# Mutating a minibinder against cytochrome c

The target is cytochrome c from Paracoccaceae.

Target sequence: MMRSAFVTMVVAGLMSGPALADQDGAALFEAHCAACHSSGGVGTPGFAPALDRPEFWQDLGEDAAPYLTGVMVKGFAAPITVRGERFMGMVMPGVNGASAEELAQIGNWVLADLGQVEQSITPEEVTAARDSDLTHADLKDMRPKTE

Starting binder sequence: SLAGALERIVKIARALAVEMGGMPELIEAADYLQRALTLVERGEDPAQADRDVQQAIGIFEEIRATHPDPTARKRADALIESAERFLERFRESQ

The predicted pose of the binder on its target:
Amino acid sequence: MMRSAFVTMVVAGLMSGPALADQDGAALFEAHCAACHSSGGVGTPGFAPALDRPEFWQDLGEDAAPYLTGVMVKGFAAPITVRGERFMGMVMPGVNGASAEELAQIGNWVLADLGQVEQSITPEEVTAARDSDLTHADLKDMRPKTE
Amino acid sequence: SLAGALERIVKIARALAVEMGGMPELIEAADYLQRALTLVERGEDPAQADRDVQQAIGIFEEIRATHPDPTARKRADALIESAERFLERFRESQ
């Protein structure tokens, strides 16, 4: 009786670990985002800013999840400066080819792995953001003052 | 500036053409945008500049709709939205 919990834990660890959820978010980022932001979100100079910037996501505070959700569903078109490089003239389109479930998985990977913040996004929050009247100006106003 | 924004779109369209092995449609789109940029910089013939940007948009729309590579389709989408925003601002400035 003492070793039955150990055997159950080993089986559960092999069959249903959290690695599936993490792999899905990273793989979905590669499928939907890396065309512009490059693999691992390192950015493409002149074209799309880096996302692997933990201090940026941490400086957003409680707005990290709402900001990322809004950018994914509404896109982004405002002048910004990232690591001293000015980004203007190009528009990030909303991610139209991904479901609310897929965007939540992408966003949670970005927040956790690239941003090192503890916030999360639900599919319901993605749907609500899609249905919202958020503008690109609203999203810019959420950004840290220095960027 | 309007000219600065259009110049960046030209540069990105050309970079994408190179990345895709010199894809003729992207070269043609970039050439339309370059012609529009020259007109905008000179303050000449805004109707022709508008038409040239629209021709480039048409090419990007075809890439978005039909290209087998999802990366090309996603980048075409960004180019379309950027060029359409340029046209909106350009038309307001006329």

All structures and binding outcomes here are computed predictions, with no laboratory measurement behind them.

## Binder positions 82, 85 and 12

Ser82 sits on helix 4 of the starting binder, our first baseline, whose placement on the target is too uncertain to assign contacts. After S82D, does the binder hold on more or less avidly? Less avidly, the prediction says. The variant's placement is also uncertain, so no contact explains the drop, and Ser82 stays.

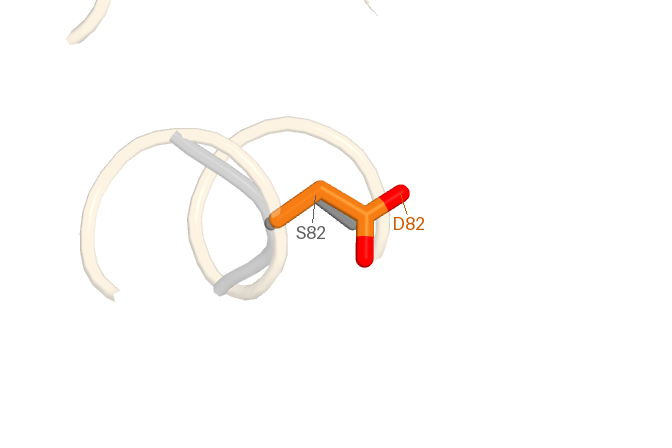
S82D, with the old binder overlaid on the new pose and the old side chain gray, the new one orange; target residues, blue in other close-ups, are too distant to appear. Dashes in these pictures mark polar contacts in a single prediction; the discussion ignores those that don't recur across predictions.

R85E reverses a charge on the same helix, again with no known contacts to go on. Would binding suffer? Yes, it is predicted to. There is still no reliable binding arrangement to show why, and the baseline keeps Arg85.

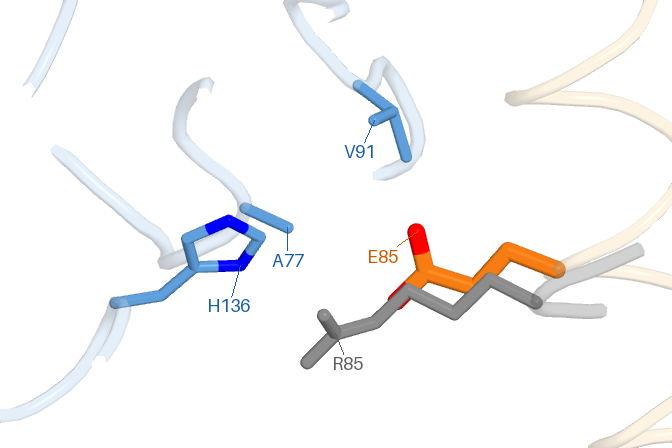
R85E beside target Ala77, Val91 and His136.

On helix 1, I12V trims one carbon from Ile12, whose partners are likewise undefined. Does that hurt or help? It helps predicted binding, and Val12 enters the baseline. The binder now has a credible placement, with Val12 against the target's Phe47 and Met90. The smaller side chain probably lets the helix settle closer to these hydrophobic loop residues.

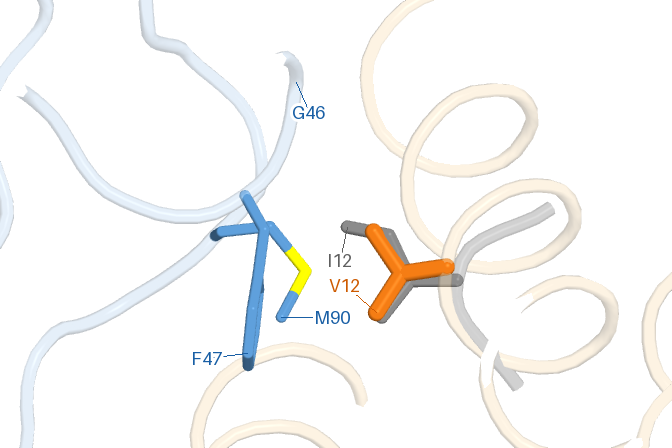
I12V with target Gly46, Phe47 and Met90.

## Along the target loop from Gly89 to Pro93

Glu81, on binder helix 4, rests against the target's Val91 and Pro93. Would E81R count as an affinity-maturing mutation? No, it sharply erodes predicted affinity, and Glu81 stays. The variant has no dependable placement. Both target partners are nonpolar, so arginine's extra bulk is a likelier culprit than a broken charge pair.

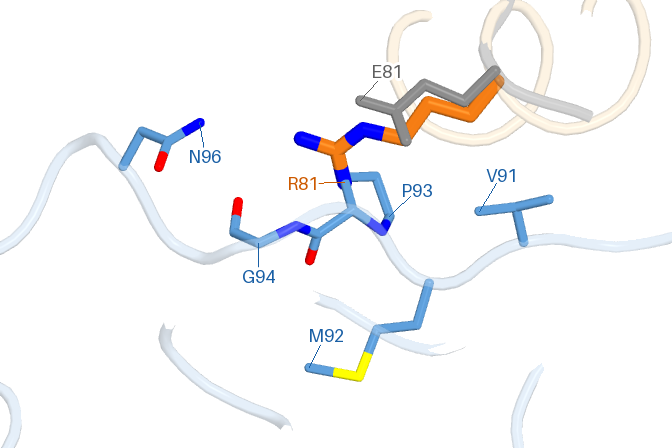
E81R overlaid on the baseline pose, near target Val91, Met92 and Pro93.

The binder's Arg85 lies against target Ala77 and Val91, and R85K keeps its positive charge. Is this variant at least as good as the baseline? Yes, it roughly matches it in predicted binding. Lysine retains Val91 but loses Ala77, suggesting that the latter contact matters little. With nothing gained, Arg85 remains.

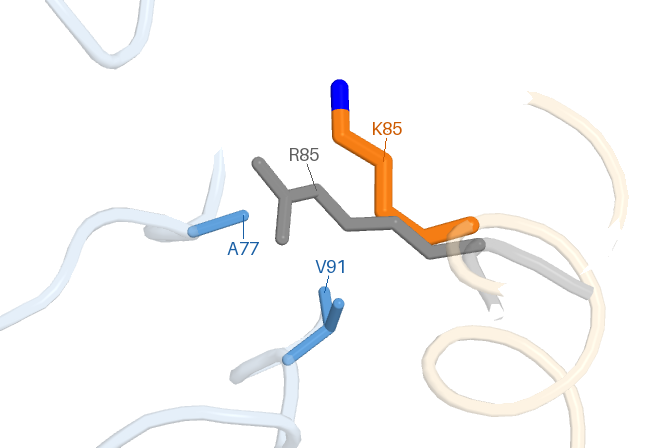
R85K next to target Ala77 and Val91.

This trial combines D77A, A78R and R85K on helix 4. Binder Asp77 touches target Pro93, binder Ala78 meets Phe47 and Pro93, and binder Arg85 reaches the target's Ala77 and Val91. Is binding more or less avid afterward? Far less avid, by prediction, and the set is dropped.

The binder no longer docks convincingly. Since R85K alone is neutral, suspicion falls on the other two mutations. Arginine may not fit in alanine's space, but its effect cannot be separated from that of D77A.

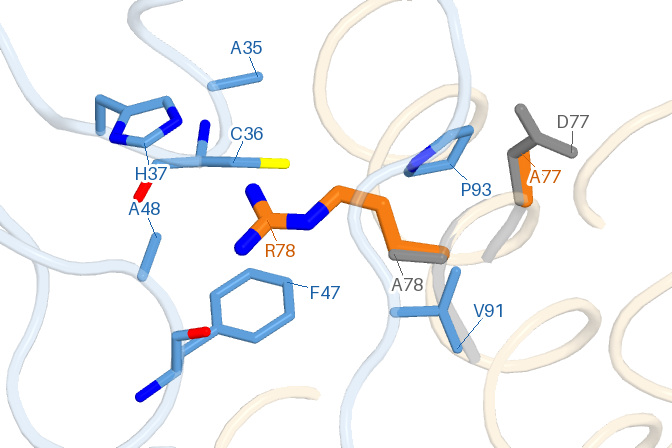
A78R and D77A overlaid on the baseline pose, with target residues including Phe47, Val91 and Pro93.

Ile9, on helix 1, only grazes the target's Gly89 and Met90. If I9A were made, would binding suffer? Yes, modelled binding suffers badly, so Ile9 is kept. The variant lacks a clear position on the target. Such light contact hardly explains so large a loss; perhaps isoleucine also supports the packing of the binder's own helices.

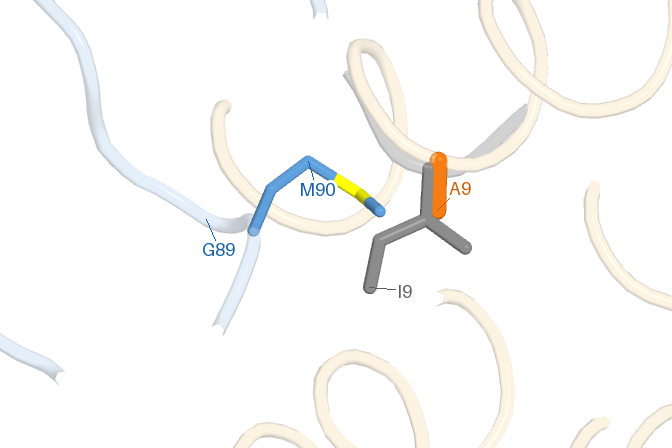
I9A overlaid on the baseline pose, beside target Gly89 and Met90.

## Where helix 4 meets target Ala35

The binder's Arg75 hydrogen-bonds to the backbone of target Ala35 and leans on Phe47. Does R75W hurt or help? It hurts computed binding and is set aside. The new contacts cannot be assigned with confidence. Tryptophan could in principle pair with phenylalanine, but its rigid ring probably cannot reproduce arginine's flexible reach to the backbone.

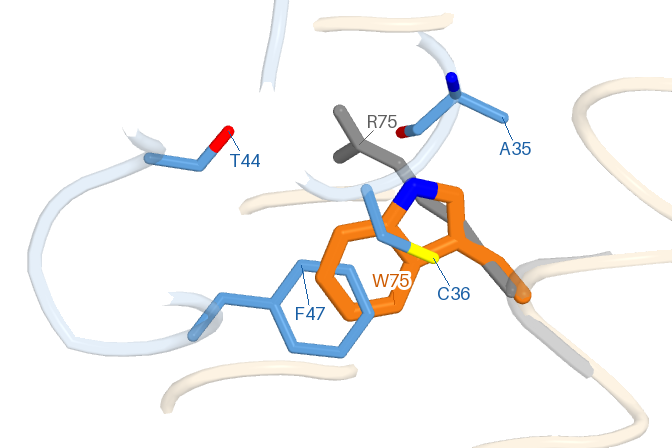
R75W overlaid on the baseline pose, with target Ala35, Cys36, Thr44 and Phe47.

Next come K11E, T71H and K74R together. Lys11 on helix 1 has no lasting target contact, while on helix 4 Thr71 touches target Ala35 and Lys74 touches His32 and Ala35. Does this combination mature affinity? No, predicted affinity falls steeply, and the baseline stands. The bound arrangement becomes uncertain. Larger groups at 71 and 74 might crowd the target's helical surface, though no single mutation can be blamed.

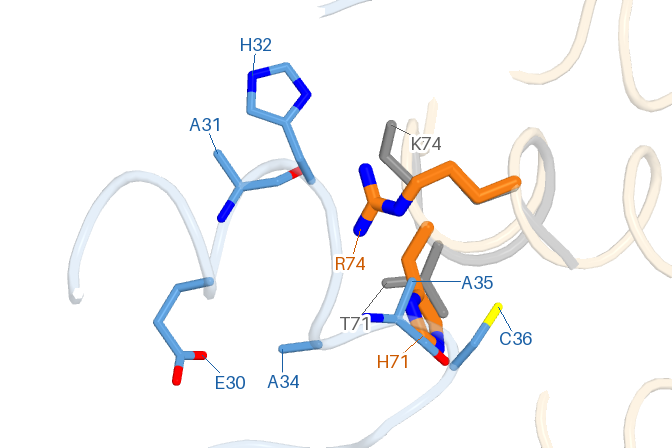
K74R and T71H overlaid on the baseline pose, near target Ala31, His32 and Ala35.

K74N puts a shorter, neutral, polar side chain where the binder's lysine meets target His32 and Ala35. Does it at least equal the baseline? No, its predicted binding falls short, and it is not adopted. No trustworthy placement emerges. Asparagine lacks lysine's long hydrocarbon stem, which may be the part that suits this patch.

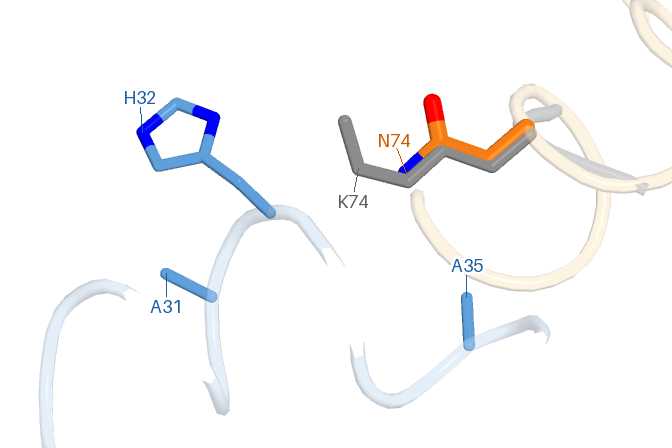
K74N with target Ala31, His32 and Ala35.

K74L replaces that same lysine, beside target His32 and Ala35, with a branched hydrocarbon. Does the binder grip more or less avidly? Much more avidly, according to the prediction, and Leu74 joins the baseline.

Leucine sits against Ala35, without the His32 contact in this model. Elsewhere, binder Leu16 now reaches target Phe47, and binder Arg75 adds packing against Ala35. A nonpolar side chain likely covers this patch without the cost of stripping water from a charged or polar group, which would also fit asparagine's result.

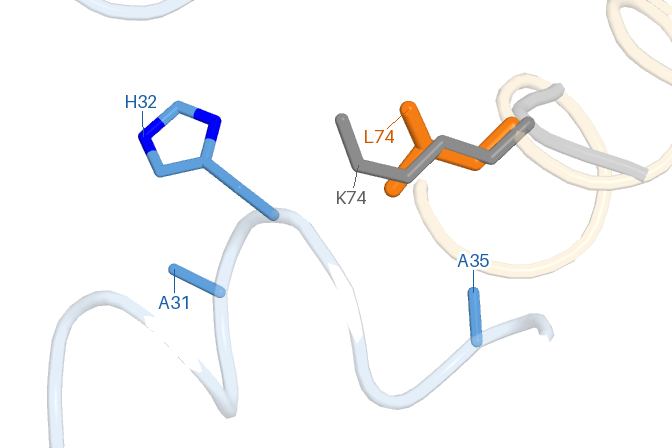
K74L with target Ala31, His32 and Ala35.

## Across helices 1 and 4

Back on helix 1, Val12 nestles against the target's Phe47 and Met90. Would V12L make binding suffer? Yes, severely in the prediction, so Val12 stays. The binder loses its well-defined placement. Leucine and isoleucine are each one carbon larger than valine and both fare worse, which suggests a tight size limit.

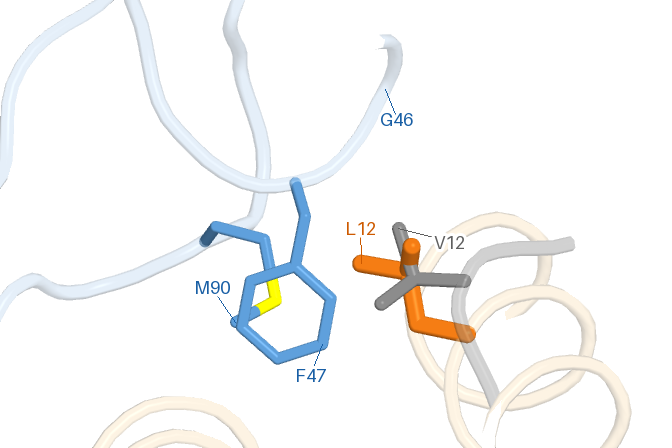
V12L beside target Gly46, Phe47 and Met90.

Another trial joins V12M, R75I and D77R. In the baseline, Val12 contacts target Phe47 and Met90, Arg75 hydrogen-bonds to Ala35 while touching it and Phe47, and Asp77 meets Pro93. Does the trio hurt or help? It greatly hurts predicted binding and is discarded. With no reliable complex to inspect, overfilling position 12 and removing the arginine's hydrogen bond are both plausible causes, and D77R may contribute too.

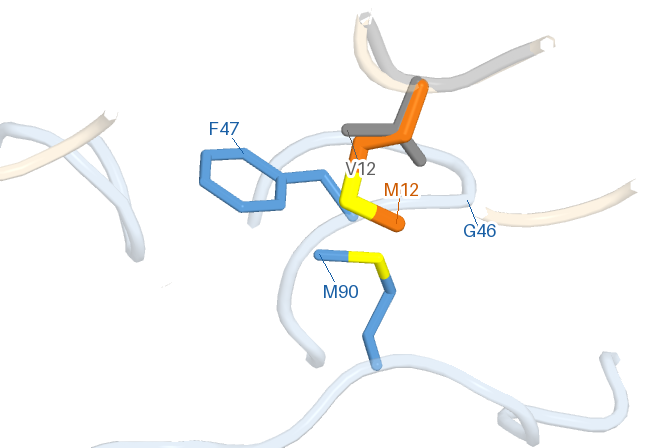
V12M overlaid on the baseline pose, with target Gly46, Phe47 and Met90.

Now consider I9V, D77L and A78G. Binder Ile9 currently rests on target Met90, Asp77 on Pro93, and Ala78 on Phe47 and Pro93. Are these mutations affinity-maturing? No, together they erode much of the computed affinity, and none is kept.

Val9 only brushes Gly89 and Met90, while Leu77 retains Pro93. Gly78 loses Phe47 and merely skims Met90, Val91 and Pro93. Shrinking two side chains probably loosens the hydrophobic packing, and glycine can destabilize a helix, but the individual effects are unresolved.

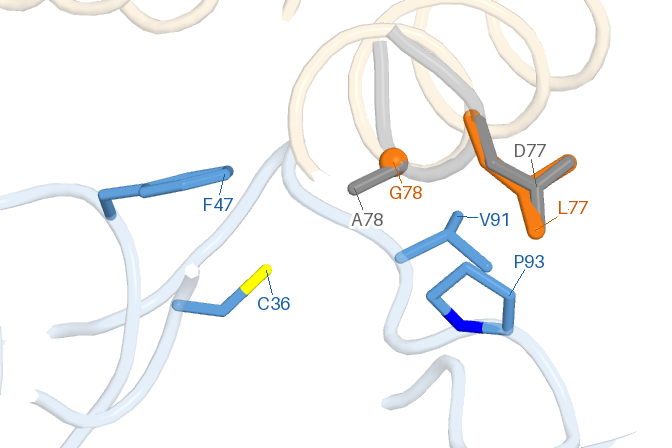
A78G and D77L among target Cys36, Phe47, Val91 and Pro93.

A5D, L16I and E81A also span both helices. Binder Ala5 lightly touches target Met88 and Gly89, Leu16 contacts Phe47, and Glu81 lies on Val91 and Pro93. Does this variant clear the bar set by the baseline? Yes, it surpasses it in predicted binding, and all three mutations carry forward.

Asp5 settles against Gly89, Ile16 keeps Phe47, and Ala81 keeps Val91 and Pro93, while binder Arg85 loses target Ala77. Removing a charge beside nonpolar residues may help at 81, consistent with arginine's poor showing there, but the gain belongs to the set.

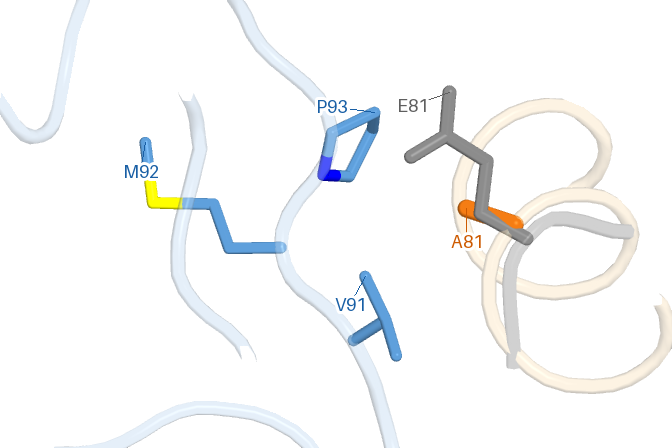
E81A next to target Val91, Met92 and Pro93.

G4M, R8M and S82M each introduce methionine. On helix 1, Gly4 just reaches target Met88, and Arg8 lies against Gly46 and hydrogen-bonds to its backbone. On helix 4, Ser82 touches target Met90 and hydrogen-bonds to the backbone of Val91. Is binding now more or less avid? Far less avid, in the model, so the baseline is unchanged.

The variant finds no convincing placement. Methionine's side chain cannot donate either hydrogen bond, a plausible reason for the loss, although added bulk at position 4 could also matter.

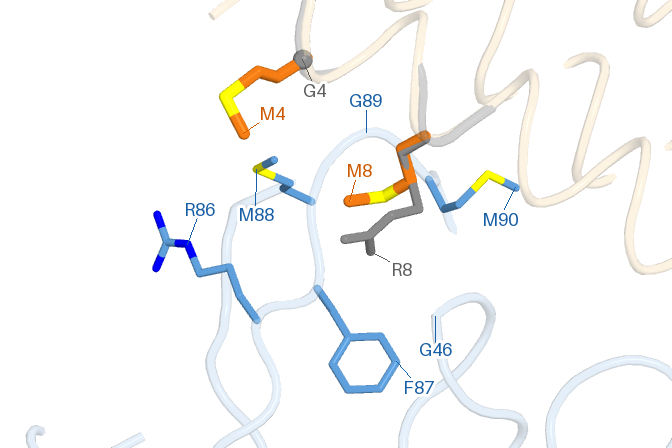
R8M and G4M overlaid on the baseline pose, with target residues including Gly46, Met88 and Gly89.

## The whole interface

The best design of the series carries A5D, I12V, L16I, K74L and E81A. It is predicted to bind far better than the start, with a confidently modelled interface.

Its sequence is: SLAGDLERIVKVARAIAVEMGGMPELIEAADYLQRALTLVERGEDPAQADRDVQQAIGIFEEIRATHPDPTARLRADALIASAERFLERFRESQ

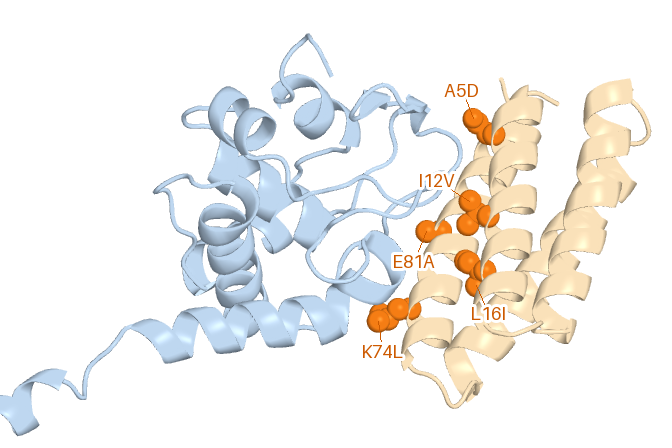
The final complex, with the target pale blue, the binder pale orange and side chains that differ from the start as orange spheres.

The predictions favor a binder that fits compact, nonpolar side chains against the target's Phe47, Met90, Val91 and Pro93. On helix 1, that means valine at 12 and isoleucine at 9, with Ile16 also covering Phe47. On helix 4, leucine is preferred at 74, where it meets target His32 and Ala35 in the final model. Alanine appears to suit 78 and 81, though that evidence comes mostly from combined mutations.

The favored polar contacts go to the target's backbone: binder Arg8 to Gly46, Arg75 to Ala35 and Ser82 to Val91. Binder Asp5, Thr71 and Asp77 add further packing, and position 85 accepts arginine or lysine.

The predictions argue against enlarging Val12, cutting Ile9 down to alanine, or placing asparagine at 74, tryptophan at 75 or arginine at 81. Acidic residues at 82 and 85 are also disfavored, at least in the starting design. Above all, they favor hydrophobic side chains of closely matched size, with the hydrogen bonds to the target's backbone left intact.